# Substitutions in a nanobody against UPF0235 protein SAMN05192558_10534

The target is UPF0235 protein SAMN05192558_10534, from Actinomycetes.

Target sequence: MVFRFGVRVKPGARKSKVGGRWTDALVVAVAAPAVEGKANEAVRRALAAAFGVRRQDIHIVTGDRGRDKVVEIDPPPDDAKSTLDRLLDER

Starting nanobody, numbered sequentially: EVQLVESGGGLVQPGRSLTLSCAASGFTLKRSFVGWYRQAPGKQRELVAAIIRTFTVYADSVKGRFTISRDNAKNSIYLQMNSLRPEDTALYYCAADYKSRGYTRYWGQGTQVTVSS

Predicted complex (target, then binder):
């Protein structure tokens, strides 16, 4: 099975950080620039660390050239939903 | 029983509009990840648009032309498709994640959209 959620990416941050809510999306701040797919790899690394999974388990399924993405975790960890809820409620 | 039923497909000329509907029964959509997917012959199924409460996401190929929406009172989602092009021809499916079975995804039967002169 696959766990899906929405992500708002903030590229060019001073530090990477996963946490906070933008509408109903999880905020992912990354240091990588918003060009040439570099932000996508930084997002996968940050989410893998935050959910305690391997980077290869994180897939960015769709999104425009903007910052709004759909992310999948496959296979999902047992605590995927509770982890997402905690991260959404940070700050 | 969980069901998703699509409707609204058809044959239309380029530049015209269609509205697809997806009615859900057996569960409520309002907190679910819900999306529209499409599959053209010989291609992989692709996500066209998704809605998660108020957050929406679109494929680059449809942004600005398609709008996803949800009506919680009717337990339905919609896809407004404007400025249709021949490359939008595909079988369109709605899909929802049903939390009571973990992360099980349910699919509708599909509704065909054909854009041709």
């Amino acid at each position: 099975m696959v766990f899906r959620f929405g992500v708002r990416v903030k590229p060019g941050a001073r530090k990477s950080k996963v946490g906070g809510r933008w509408t109903d999306a999880l905020v992912v701040a990354v240091a990588a620039p918003a060009v040439e797919g570099k932000a996508n790899e930084a997002v996968r690394r940050a989410l893998a660390a935050a959910f305690g999974v391997r980077r290869q388990d994180i897939h960015i399924v769709t999104g425009d050239r903007g910052r709004d993405k759909v992310v999948e975790i496959d296979p999902p960890p047992d605590d995927a939903k509770s982890t997402l809820d905690r991260l959404l409620d940070e700050r | 029983e969980v069901q998703l039923v699509e409707s609204g497909g058809g044959l239309v000329q380029p530049g015209r509009s269609l509205t697809l509907s997806c009615a859900a029964s057996g569960f409520t959509l309002k907190r679910s990840f819900v999306g529209w997917y499409r599959q053209a012959p010989g291609k992989q199924r692709e996500l066209v648009a998704a809605i998660i409460r108020t957050f929406t996401v679109y494929a680059d190929s449809v942004k600005g032309r398609f709008t996803i929406s949800r009506d919680n009172a009717k337990n339905s989602i919609y896809l407004q498709m404007n400025s249709l092009r021949p490359e939008d021809t595909a079988l369109y499916y709605c899909a929802a994640d049903y939390k009571s079975r973990g992360y099980t995804r349910y699919w509708g039967q599909g509704t065909q959209v054909t854009v041709s002169s």

All structures and binding effects here are computed rather than measured, and may be mistaken.

## Mutant 1: Val52, Ala54 and Arg97

The binder bearing valine in place of Ile52, alanine in place of Thr54 and arginine in place of Asp97 is predicted to stick far worse than the starting design, our incumbent. In that design, Ile52 rests on target Phe5, Thr54 hydrogen-bonds to target Asp24, and Asp97 forms a salt bridge with target Arg4. The mutant cannot be placed reliably. Repulsion from Arg4 is plausible, but no single substitution can be blamed.

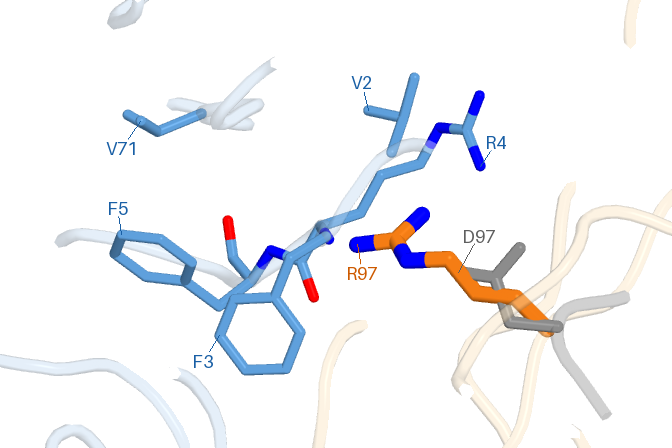
Arginine (orange) in place of Asp97 (gray), overlaid on the earlier pose, with target residues including Arg4 in blue. These views use one predicted model apiece and draw its polar contacts as dashes; the discussion ignores those that don't recur across predictions.

## Mutant 2: Arg55

Arginine in place of Phe55 raises a flag for a large predicted affinity loss. This CDR2 ring lies against target Gly6, Asp24, Ala25 and Asp68, whereas the mutant finds no convincing pose. Despite the nearby acids, the site seems to prefer a hydrophobic ring to a flexible cation.

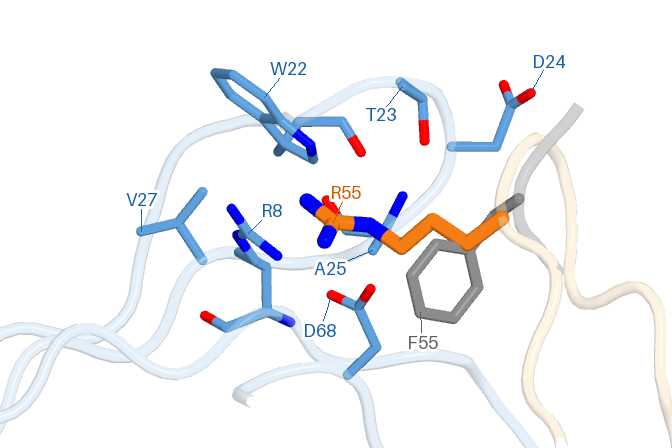
Arginine in place of Phe55, overlaid on the earlier pose near target Asp24, Ala25 and Asp68.

## Mutant 3: Val33, His55 and Phe103

Valine in place of Phe33, histidine in place of Phe55 and phenylalanine in place of Tyr103 are expected to leave the binder holding far less tightly. Besides the Phe55 contacts, this puts at risk Phe33's packing on target Arg4 and Val70, and Tyr103's on target Val2, Phe3 and Pro76. Without a dependable pose, lost aromatic packing is only an inference.

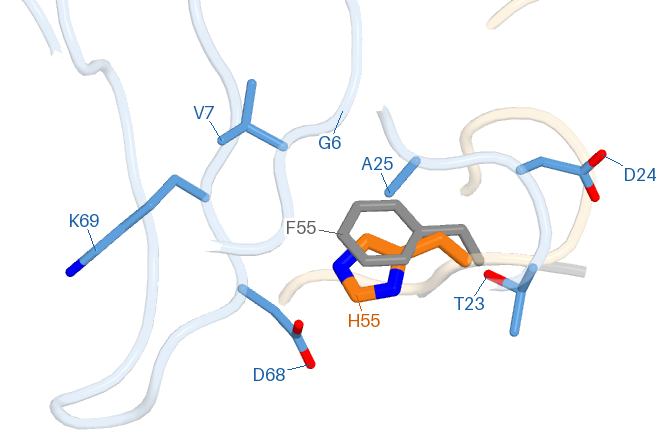
Histidine in place of Phe55, overlaid on the earlier pose near target Gly6, Ala25 and Asp68.

## Mutant 4: Ser54

Carrying serine in place of Thr54, the binder forms a predicted interaction that roughly matches the incumbent's. Both residues carry a hydroxyl and hydrogen-bond to target Asp24, so threonine's methyl group appears dispensable. Thr54 stays.

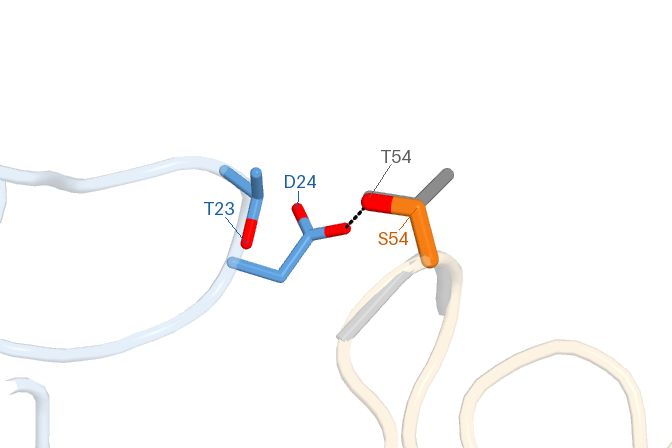
Serine in place of Thr54, beside target Thr23 and Asp24.

## Mutant 5: Ile33, Lys52 and Asn56

With isoleucine in place of Phe33, lysine in place of Ile52 and asparagine in place of Thr56, the modelled binder sticks far worse. Thr56 only grazes target Asp68, so likelier causes are losing the ring against target Arg4 and Val70 or putting a charge beside target Phe5. No trustworthy pose settles the question.

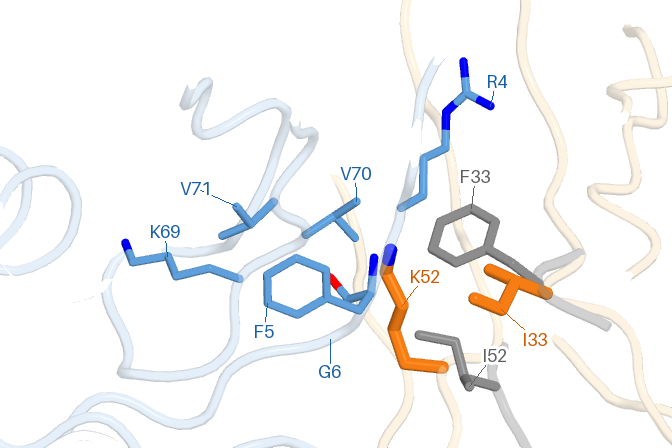
Lysine in place of Ile52 and isoleucine in place of Phe33, overlaid on the earlier pose near target Arg4, Phe5 and Val70.

## Mutant 6: Thr101 and Gln105

Threonine in place of Arg101 and glutamine in place of Arg105 are flagged for a predicted affinity gain. In CDR3, Arg105 presses a like charge against target Arg4. Neutral Gln105 keeps the packing and adds a hydrogen bond. Arg101 has no steady partner, and Thr101 merely brushes target Phe3 and Lys81.

Backbone hydrogen bonds also appear between binder Leu47 and target Thr62 and between binder Gly102 and target Arg4, while Ile52 loosens from target Phe5. Relieved repulsion may explain the gain, though neither substitution is tested alone. This mutant becomes the incumbent.

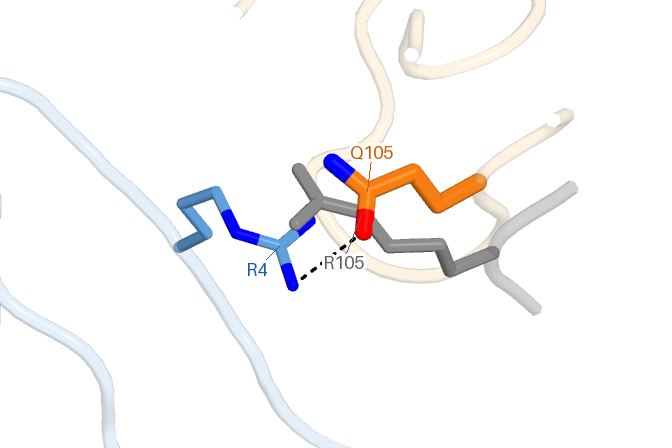
Glutamine in place of Arg105, beside target Arg4.

## Mutant 7: Glu53 and Leu104

Glutamate in place of Arg53 and leucine in place of Thr104 leave the binder, by prediction, far less tightly bound. Arg53's salt bridge to target Asp24 gives way to a meeting of negative charges. Thr104 skims target Met1, whereas Leu104 leans on target Arg4, which loses its bridge to binder Asp97. Either disturbance could be responsible.

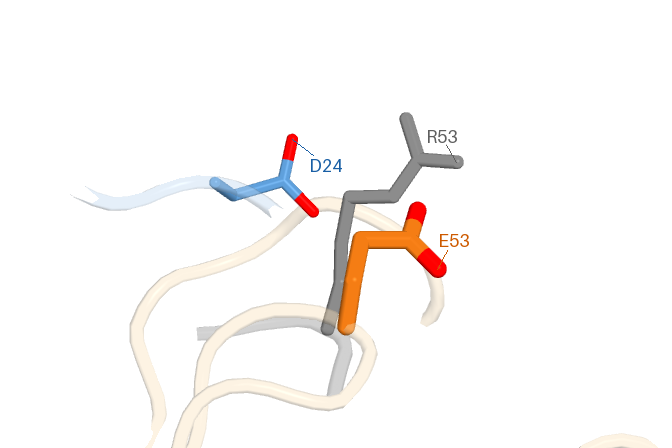
Glutamate in place of Arg53, beside target Asp24.

## Mutant 8: Asn52, Gln55 and Glu97

Carrying asparagine in place of Ile52, glutamine in place of Phe55 and glutamate in place of Asp97, the binder forms a far weaker computed interaction. No reliable pose emerges. Ile52 makes only light contact in the incumbent, so suspicion falls on removing the Phe55 ring or lengthening the acid that pairs with target Arg4.

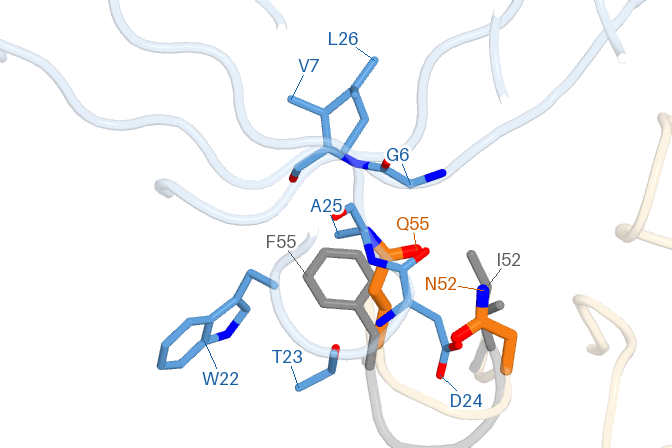
Glutamine in place of Phe55 and asparagine in place of Ile52, overlaid on the earlier pose near target Gly6, Asp24 and Ala25.

## Mutant 9: Asn32, Gly53 and Gly103

The binder bearing asparagine in place of Ser32 and glycine in place of both Arg53 and Tyr103 is predicted to stick better than the incumbent. Position 32 has no steady contact either way. Gly53 gives up the salt bridge to target Asp24, Gly103 gives up packing on target Phe3 and Pro76, and Gly102 loses its backbone bond to target Arg4.

In exchange, binder Arg31 pairs with target Asp24 and Ile52 settles back onto target Phe5. The glycines may let the loops adjust, but the contacts do not clearly explain the gain. All three substitutions carry forward.

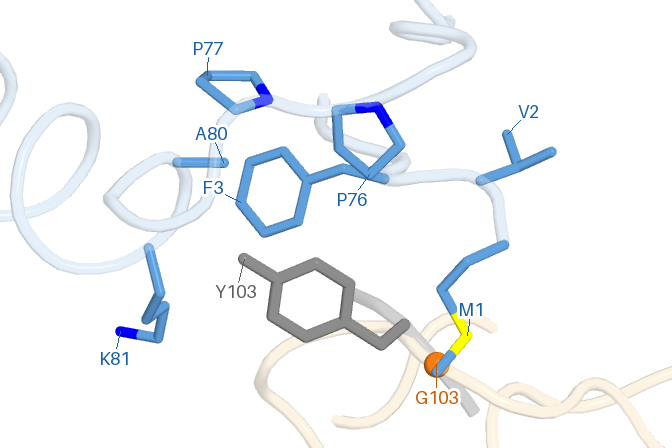
Glycine in place of Tyr103, near target Met1, Val2, Phe3 and Pro76.

## Mutant 10: Trp100

Tryptophan in place of Ser100 is flagged as making little difference to predicted affinity. Either residue only grazes target Lys81, so the large ring apparently finds little to cover. Ser100 stays.

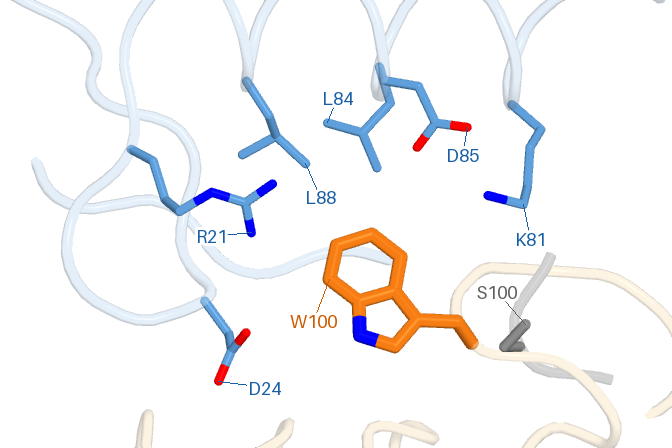
Tryptophan in place of Ser100, near target Lys81 and Leu84.

## Mutant 11: Ala57

Alanine in place of Val57 is expected to leave the binder gripping more tightly. Valine contacts target Thr62, Asp68, Lys69 and Val70, and alanine retains only Asp68 and Lys69. However, binder Phe55 now reaches target Val7 and Lys69, and binder Tyr58 makes a backbone-to-backbone hydrogen bond with target Gly63. The smaller side chain probably lets CDR2 sit closer. Ala57 joins the incumbent.

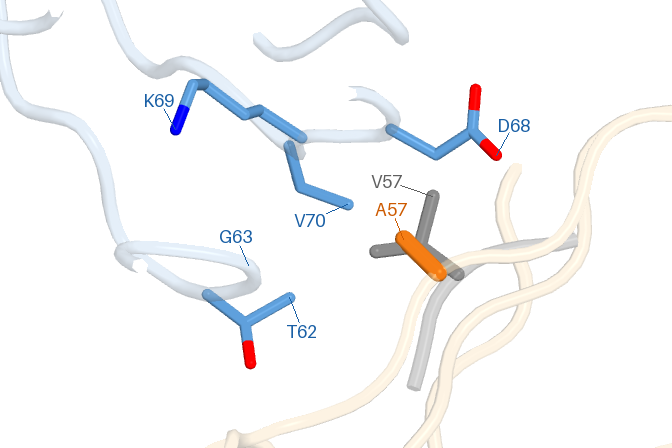
Alanine in place of Val57, near target Thr62, Gly63, Asp68, Lys69 and Val70.

## Mutant 12: Trp100 alongside Ala57

Carrying tryptophan in place of Ser100, the updated binder forms a modelled interaction about as strong as the incumbent's. Where serine brushes target Lys81, the ring packs against target Leu84, but binder Thr101 loses its packing on Lys81. The effects may cancel, and the incumbent stands.

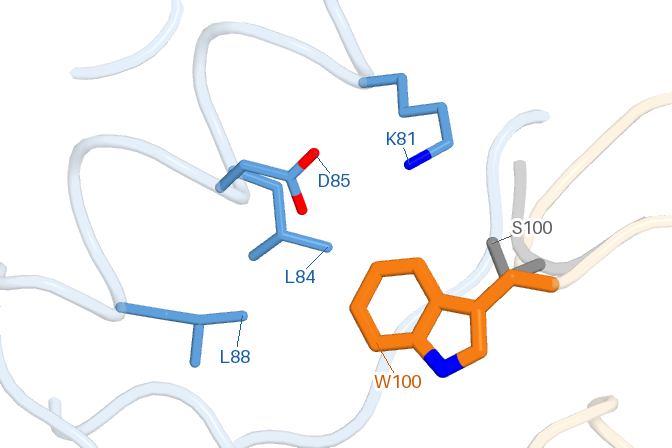
Tryptophan in place of Ser100, near target Lys81, Leu84, Asp85 and Leu88.

## Mutant 13: Ser54 alongside Ala57

The binder bearing serine in place of Thr54 is predicted to stick about as well as the incumbent. Hydrogen bonding to target Asp24 again survives, and Thr54 is retained.

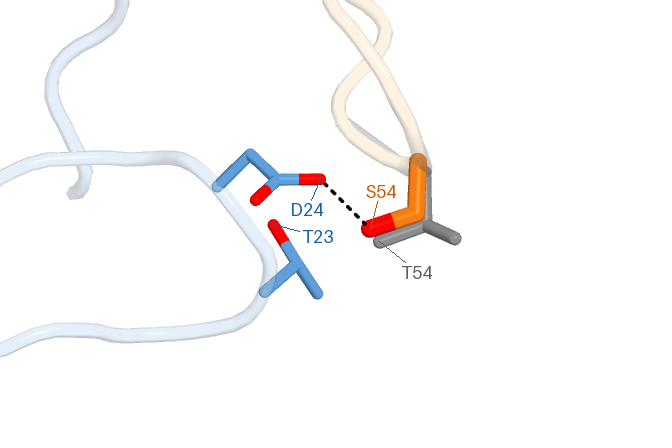
Serine in place of Thr54, with target Thr23 and Asp24.

## Mutant 14: Asn31, Ser54 and Ser102

For asparagine in place of Arg31 and serine in place of both Thr54 and Gly102, the prediction flags no appreciable affinity change. Ser54 keeps its bonds, and position 102 remains peripheral. Asn31 loses the salt bridge to target Asp24 but also removes a like charge near target Arg21, possibly an even trade. None is adopted.

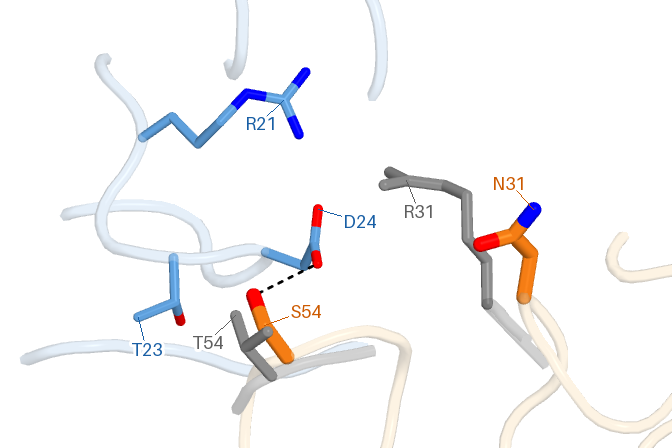
Serine in place of Thr54 and asparagine in place of Arg31, near target Arg21, Thr23 and Asp24.

## Mutant 15: Gln55

Glutamine in place of Phe55 leaves the modelled binder far less tightly attached. The ring spans target Gly6, Val7, Asp24, Ala25, Asp68 and Lys69, while glutamine meets only target Trp22 and Asp68. The binder shifts and picks up other contacts, but loses Ile52's packing on target Phe5 and the backbone bonds to target Thr62 and Asp24. Like the arginine mutant at this position, this suggests that Phe55 anchors the pose.

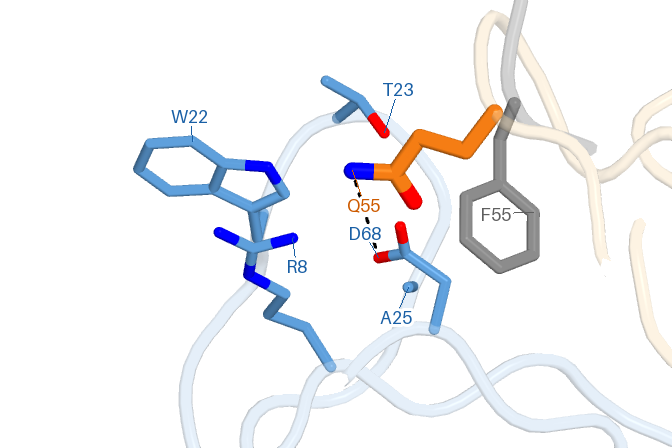
Glutamine in place of Phe55, with the old binder overlaid on the new pose near target Trp22 and Asp68.

## Mutant 16: Ser102

Carrying serine in place of Gly102, the binder forms a computed interaction on a par with the incumbent's. Glycine skims target Val2 and Phe3, and serine skims target Met1, so neither seems to contribute much. Gly102 stays.

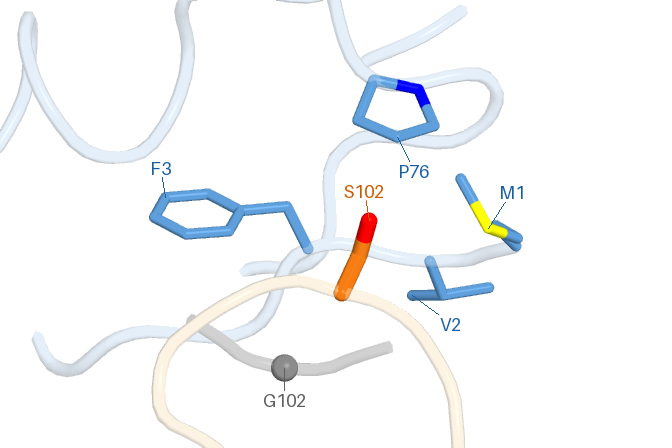
Serine in place of Gly102, near target Met1, Val2 and Phe3.

## Mutant 17: Ile50, Arg56 and Val57

The binder bearing isoleucine in place of Ala50, arginine in place of Thr56 and valine in place of Ala57 is predicted to stick far worse. Ile50 and Val57 both add packing on target Val70, while position 56 still only grazes target Asp68. Yet the backbone bonds to target Thr62 and Gly63 vanish, as does Phe55's contact with target Lys69. The added bulk plausibly props the chains apart.

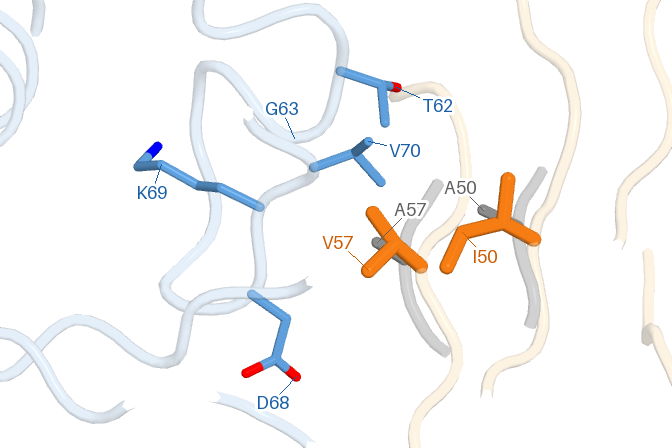
Valine in place of Ala57 and isoleucine in place of Ala50, near target Thr62, Gly63 and Val70.

## The resulting design

Mutant 11 is the best overall, with predicted binding far better than the start. It carries Asn32, Gly53, Ala57, Thr101, Gly103 and Gln105, and its interface is modelled with confidence.

Final sequence: EVQLVESGGGLVQPGRSLTLSCAASGFTLKRNFVGWYRQAPGKQRELVAAIIGTFTAYADSVKGRFTISRDNAKNSIYLQMNSLRPEDTALYYCAADYKSTGGTQYWGQGTQVTVSS

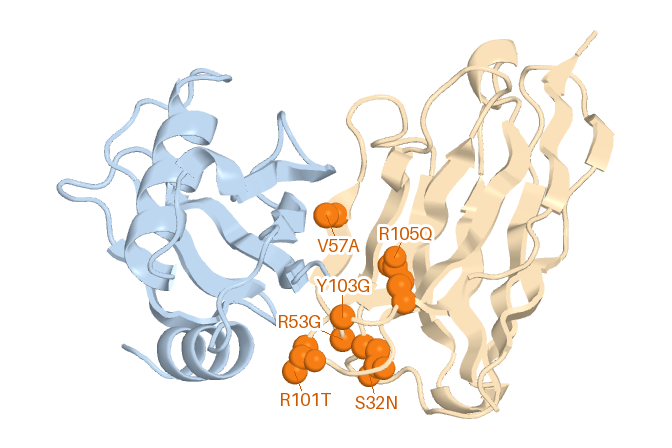
The final complex, with the target pale blue, the binder pale orange and side chains that differ from the start as orange spheres.

## What this target wants

The predictions favor phenylalanine at binder position 55, a small hydroxyl side chain at 54 for target Asp24, and alanine at 57, which appears to allow close backbone contact around target Thr62 and Gly63. Around target Arg4, the favored design offers aromatic Phe33, acidic Asp97 and neutral Gln105, while hydrophobic Ile52 covers target Phe5. These four positions are only changed in combinations, so their roles are less certain.

The predictions argue against arginine or glutamine at 55 and, more tentatively, against positive charge facing target Arg4, an acid at 53 beside target Asp24, and bulk at 50 and 57. The larger side chains tried at 100 and 102 bring no predicted benefit.